# Antibody contacts with a DUF1805 domain

Acidic and basic side chains lie close together at this site on a DUF1805 domain-containing protein from Bacillota. An antibody Fv must pair with these charges without crowding their like-charged neighbours, while fitting the loops between them. All structures and effects described here come from computational prediction of the interface, not from measurement.

Target: MVNIQPIKLRNGYVIGVEVNYPKTKLLSIMAPGVGYIMCGVLNINAMDILHGEREIIAARVTGVKNFSDLLNTEVREVTRKAAEIGIKPGMTGQTALEKMLESGGILNETCKKSG

Starting Fv: VH: QVQLQESGPGLVKPSETLSLTCTVSGGSVSSRYASWGWIRQPPGKGLEWIGSIYSSGETDYNPSLKSRVTISVDTSKNQFSLKMNSMTAADTAVYYCARRGTLPFPDEPGESVYVFDYWGQGTLVTVSS VL: QSALTQPPSVSGAPGQRVAISCTGSSANIGIGYYVHWYQQLPRTAPKLLIYGDDDRPSGVPDRFSGSQSGTSASLVITGLQPEDEADYFCQSLDGKGYARVFGTGTKVTVL

Here is the predicted structure of the unmutated complex.
Amino acid sequence: MVNIQPIKLRNGYVIGVEVNYPKTKLLSIMAPGVGYIMCGVLNINAMDILHGEREIIAARVTGVKNFSDLLNTEVREVTRKAAEIGIKPGMTGQTALEKMLESGGILNETCKKSG
Amino acid sequence: QVQLQESGPGLVKPSETLSLTCTVSGGSVSSRYASWGWIRQPPGKGLEWIGSIYSSGETDYNPSLKSRVTISVDTSKNQFSLKMNSMTAADTAVYYCARRGTLPFPDEPGESVYVFDYWGQGTLVTVSS
Amino acid sequence: QSALTQPPSVSGAPGQRVAISCTGSSANIGIGYYVHWYQQLPRTAPKLLIYGDDDRPSGVPDRFSGSQSGTSASLVITGLQPEDEADYFCQSLDGKGYARVFGTGTKVTVL
Repeated sequence: MVNIQPIKLRNGYVIGVEVNYPKTKLLSIMAPGVGYIMCGVLNINAMDILHGEREIIAARVTGVKNFSDLLNTEVREVTRKAAEIGIKPGMTGQTALEKMLESGGILNETCKKSG
Repeated sequence: QVQLQESGPGLVKPSETLSLTCTVSGGSVSSRYASWGWIRQPPGKGLEWIGSIYSSGETDYNPSLKSRVTISVDTSKNQFSLKMNSMTAADTAVYYCARRGTLPFPDEPGESVYVFDYWGQGTLVTVSS
Repeated sequence: QSALTQPPSVSGAPGQRVAISCTGSSANIGIGYYVHWYQQLPRTAPKLLIYGDDDRPSGVPDRFSGSQSGTSASLVITGLQPEDEADYFCQSLDGKGYARVFGTGTKVTVL
């Protein structure tokens, strides 16, 4: 079973994705084109060490059962690139996503001069 | 208003187990998203975080203490507890319980960070023969 | 668990400025982890003074300010008052982001 829903934040929309495997639930919320926060199955070391060239922006939030938990629970670990844009352990998952949206907006304006 | 109060023995013999309880009032130990911690302070010295328990039941412990520490919650009594095995004289300290909750960033509406926002008064535990 | 290093003591006369350093490493403060500051008055529990590097909770006077640069953080007290005589602790995280780490503590003396 896959559940996908938009989630409105103060500064834009993010996309919640829930995948129910046998005996395993994967929960994530994505800032499209920028990055994501994900439940405890996310391996931050793998993102930074094995795939460092991709400059993945991601944060791990543990102990969560739904999208509301992901938004309100504290971030535990972040990728190196996430840290560079100001995403830090201790902030709420919502704060991390809002910083991702801010980063995407800046990038988009840089690219939009030829219209 | 959340208040925390430590209780337990003030004296523990070497090699025995310390058992402390923190009673929460003006709020719930089952409060969603809050977490509950133990911090200690040897006399005249600094603060050392012992561990925390989250509403999910997940625990984090100080790596130097992890082998002998257990933190648990009793929701029926609105309490959380610390057990620390194999006490020595070096464990003599004031023991604090504390809550981690959110504070908003004033210039960034909707953005928040977790901090130790409420502390108990502390209880002195002496380890002596 | 790595300690955050603070000077053991600083002193100043009333009205003066004092600064307290909190030195970490490239593995904690240097990667941008938040630094929080706690004030501990004699024989009392610590109280949150500065959070998120530089923000004050309600009720903390604006003579207290925090900053972070490189591998260090700083707490500055301007207009030093007799009631500021206390111990001050910084707090951050270890390199993995799980363990809470307090600084070694600084006693502020008002002369």

Numbering is sequential along each chain. Antibody residues are marked VH or VL, and unmarked residues belong to the target. Each candidate is compared with the parent sequence, the best design so far.

## CDR-H3 and its neighbours

In the variant with VH R100K and E108S and VL D55Q and A99G, predicted recognition of the target is poorer. Lysine keeps the CDR-H3 salt bridge to E74, and the other mutated positions make no steady contact before or after. VH S112 loses its backbone hydrogen bond to T92, which may contribute.

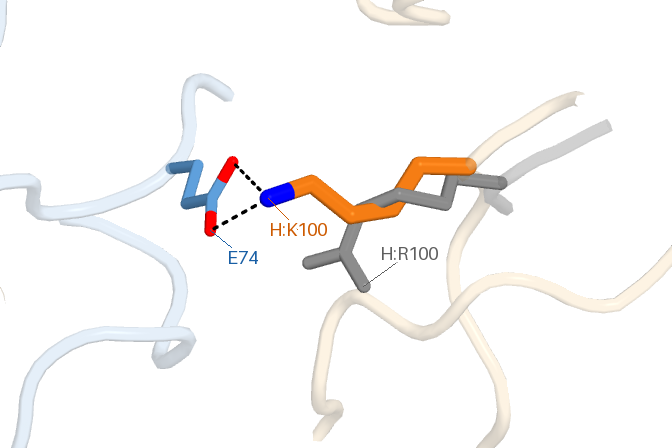
VH R100K beside target E74, with the old side chain gray, the new one orange and target residues blue. The close-ups each come from a single predicted structure, whose polar contacts are dashed; the text follows the consensus of the predictions, so the two can differ.

With VH S112I and Y114R, predicted binding weakens sharply, and the model finds no reliable pose. In the parent sequence, these CDR-H3 residues hydrogen-bond through their backbones to G90, T92 and T95, while the tyrosine packs against E74 and T92. A branched side chain or a new charge may disturb this close fit.

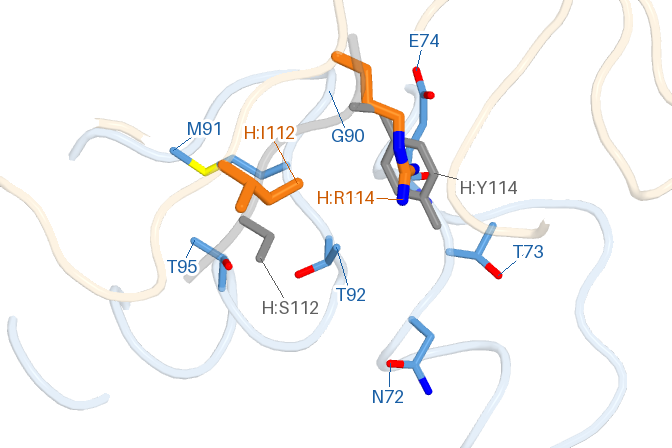
VH S112I and Y114R with target N72, E74, G90, T92 and T95.

The modelled grip of the variant with VH S112T and VL Y34V loosens greatly, again without a dependable pose. Threonine adds a branch beside T92, and valine removes the CDR-L1 ring lying against K88 and M91. Either could be responsible.

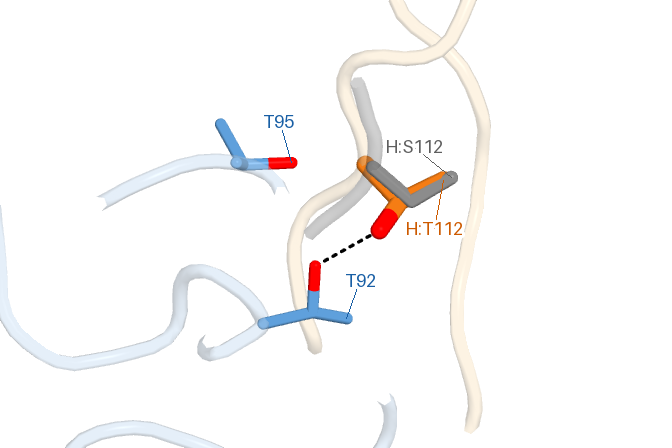
VH S112T with target T92 and T95.

Judged against the parent sequence, VH R32D, E108D and E111S with VL Y33S confer improved predicted binding. VH E111 bridges R10 and K99 but sits near the acidic E98 and E102; serine sheds both attraction and repulsion while still touching T95. VH D108 now pairs with R10, and VH Y54 gains a hydrogen bond to E74. These changes may outweigh the loss of the VH R32 salt bridge to D69 and most VL Y33 packing on P89. This candidate becomes the parent sequence.

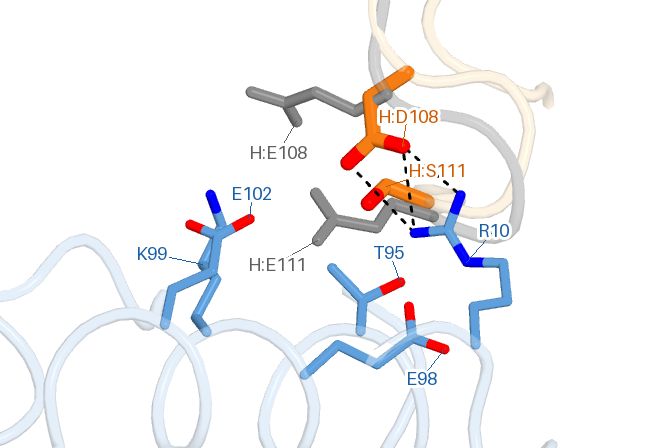
VH E111S and E108D with target R10, T95, E98, K99 and E102.

In the variant with VH P109V, S111D and Y114P and VL K96L, predicted recognition is far poorer, and placement on the target is uncertain. Proline lacks both the tyrosine ring and a backbone NH, while aspartate restores negative charge near E98. Both are plausible liabilities, whereas the other mutated positions have little target contact to lose.

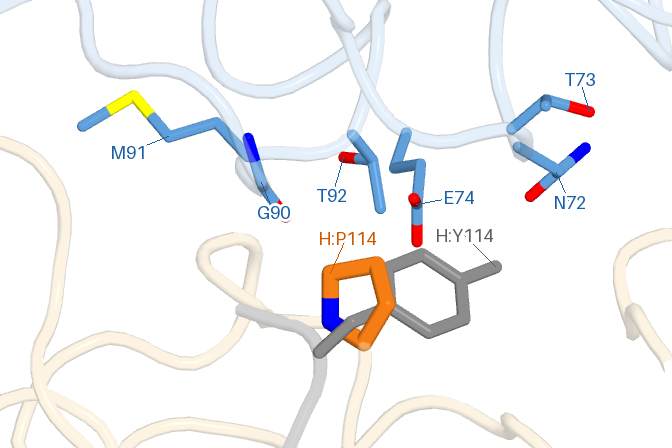
VH Y114P with target N72, E74, G90 and T92.

With VH Y33W, D108N and S112I and VL Y34W, computed binding weakens markedly, leaving no credible pose. VH Y33, in CDR-H1, hydrogen-bonds to D69 through a hydroxyl that tryptophan lacks. Asparagine removes the charge facing R10, and the other mutations add bulk near T92 and M91, so several causes are possible.

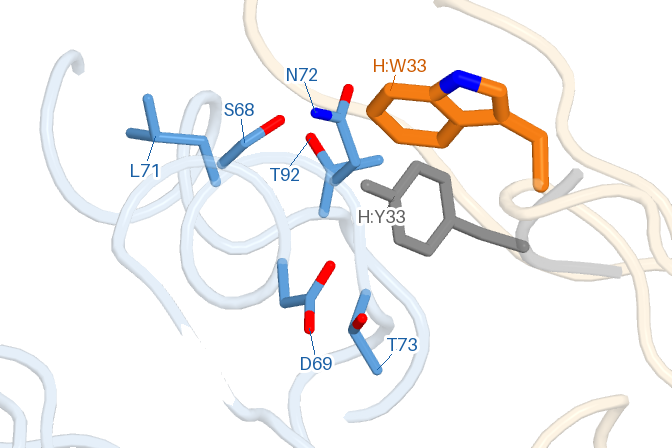
VH Y33W, laid onto the parent pose, with target S68, D69 and N72.

## Around E74 and R76

The predicted grip of the variant with VH E58Y, R100H and D108E and VL R100K loosens considerably. In CDR-H2, tyrosine packs on T62 and G63 but forfeits the glutamate's hydrogen bond to T62 and salt bridge to R76. Histidine scarcely reaches E74, and VH E108 lies near E102 instead of pairing with R10. The VL lysine still bridges E74, so the VH losses seem the likelier cause.

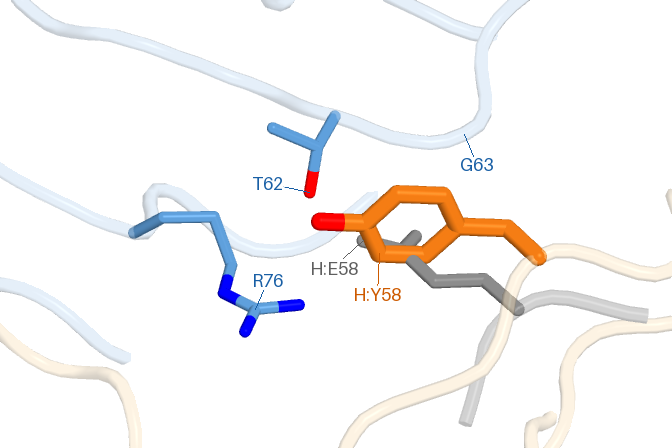
VH E58Y with target T62, G63 and R76.

Relative to the parent sequence, VH Y114H with VL G97Y confers greatly diminished predicted binding. Histidine preserves the hydrogen bonds to N72 and G90, and the new CDR-L3 tyrosine finds no steady contact. The damage may be indirect, since VH Y33 loses its bond to D69 and VH Y54 its packing on E74 and R76.

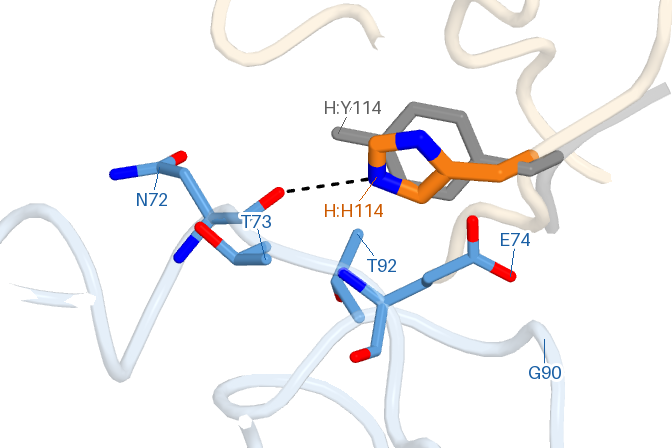
VH Y114H with target N72, T73, E74, G90 and T92.

In the variant with VH Y54L, R100G and D108Y and VL Y98F, modelled recognition is much poorer. The VH mutations remove a hydrogen bond to E74 and salt bridges to E74 and R10, and VH E58 also disengages from R76. In CDR-L3, phenylalanine keeps packing on R76 but loses the hydrogen bonds to R60 and E77. The combined loss of polar contacts probably explains the result.

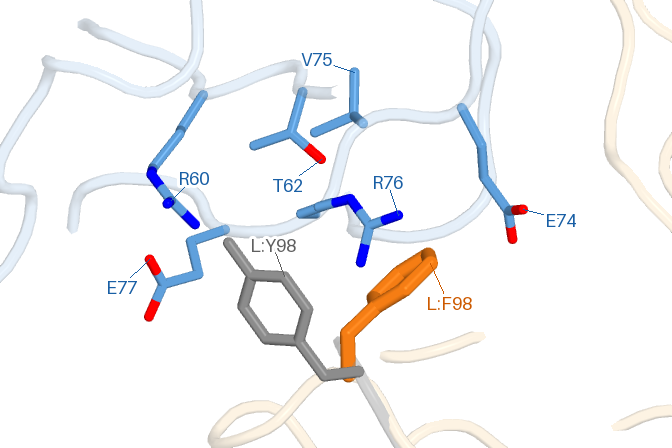
VL Y98F with target R60, R76 and E77.

With VH R100K and VL L93F, predicted binding weakens. Lysine again bridges E74, and phenylalanine extends the CDR-L3 packing from P89 to R76, although VH Y54 stops packing on E74. These contacts offer no clear explanation.

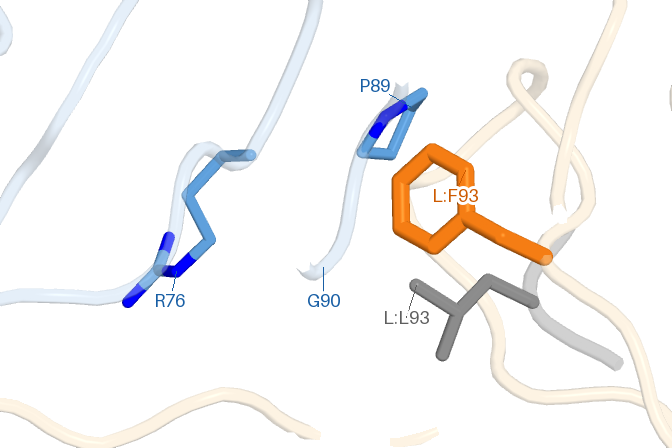
VL L93F with target R76, P89 and G90.

## CDR-H1 and the VL loops

The computed grip of the variant with VH S35T and D108N and VL S33H and K96F loosens substantially. Histidine restores packing on P89, while threonine and phenylalanine make little or no contact. Neutral asparagine gives up the R10 salt bridge, and VH Y54 loses its hold on E74; both losses may matter.

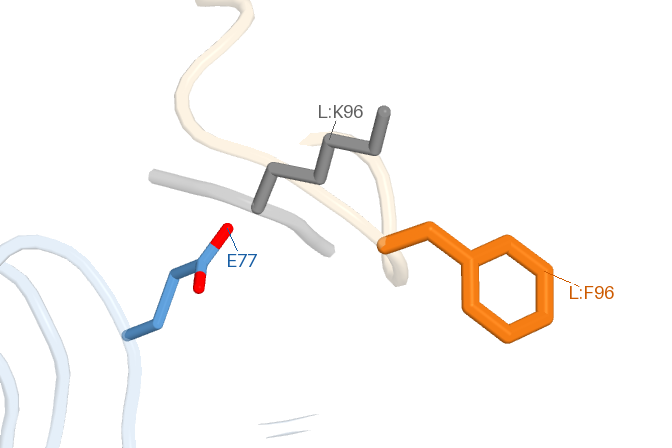
VL K96F with target E77.

Against the parent sequence, VH Y33N with VL G32E confers much weaker predicted binding. Asparagine, apparently too short to replace the ring, loses D69 and only grazes N72. The CDR-L1 glutamate forms no salt bridge with nearby K88, and VH Y54 slips from E74 and R76.

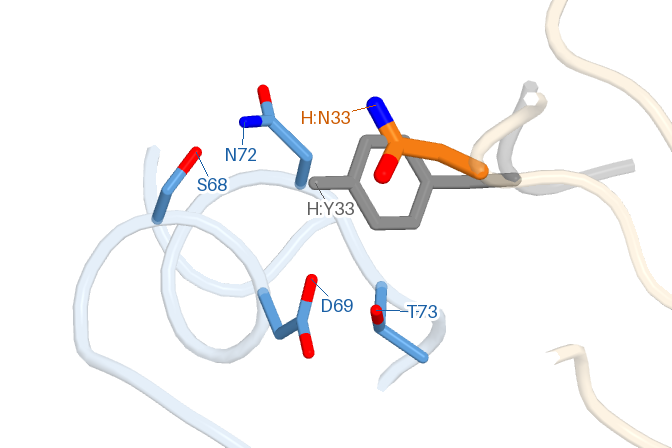
VH Y33N with target S68, D69, N72 and T73.

## The T95 helix and CDR-L3

In the variant with VH S111L and VL Y98F, predicted recognition is better. Leucine extends packing from T95 to E98, probably helped by carrying no charge. Phenylalanine again gives up the hydrogen bonds to R60 and E77, but here packs on both E74 and R76. VL R100 loses its bridge to E74, while VH R100 adds packing there. Neither mutation can be credited alone, and both enter the parent sequence.

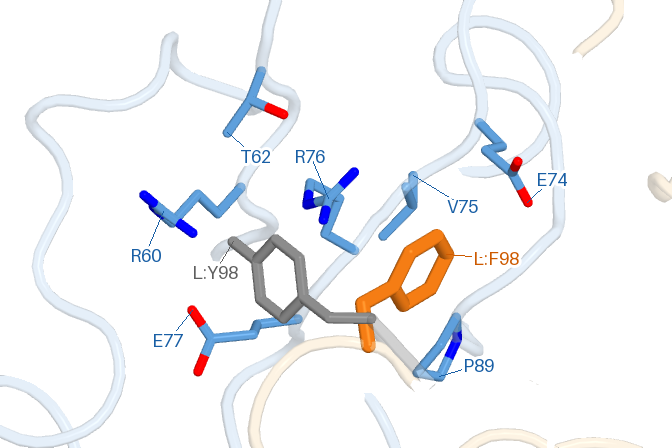
VL Y98F with target R60, E74, R76 and E77.

With VH D108G and VL F98W, modelled binding weakens. Glycine cannot pair with R10, and tryptophan packs on R76 but no longer on E74. The return of the VL R100 bridge to E74 apparently does not compensate.

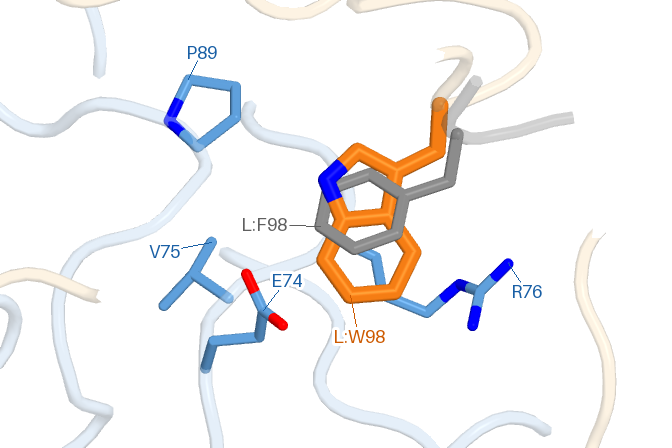
VL F98W with target E74, V75, R76 and P89.

## The complete interface

The best design carries VH R32D, E108D and E111L with VL Y33S and Y98F. It is confidently placed on the target, and its predicted binding is far better than that of the starting Fv.

Final Fv: VH: QVQLQESGPGLVKPSETLSLTCTVSGGSVSSDYASWGWIRQPPGKGLEWIGSIYSSGETDYNPSLKSRVTISVDTSKNQFSLKMNSMTAADTAVYYCARRGTLPFPDDPGLSVYVFDYWGQGTLVTVSS VL: QSALTQPPSVSGAPGQRVAISCTGSSANIGIGSYVHWYQQLPRTAPKLLIYGDDDRPSGVPDRFSGSQSGTSASLVITGLQPEDEADYFCQSLDGKGFARVFGTGTKVTVL

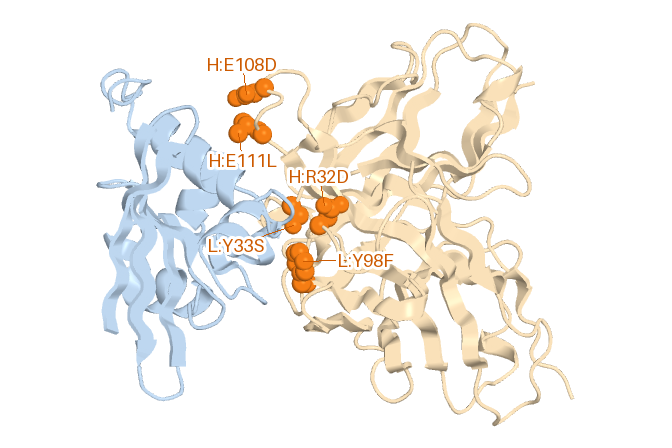
The final complex, with the target pale blue, the Fv pale orange and side chains that differ from the start as orange spheres.

Because every candidate combines mutations, preferences at single positions are inferences. The predictions favor charges with direct partners: arginine at VH 100 for E74, acids at VH 58 and 60 for R76, and aspartate at VH 108 for R10 and at VL 53 for K88. They favor tyrosine at VH 33 against D69 and N72, at VH 54 and 114 around E74, and at VL 34 against K88 and M91. Leucine suits VH 111 beside T95 and VL 93 beside P89, while phenylalanine at VL 98 covers E74 and R76.

The predictions argue against negative charge at VH 111, branching at VH S112 where the backbone meets T92, and replacing these tyrosines or stripping the salt bridges to E74, R76 and R10 from VH.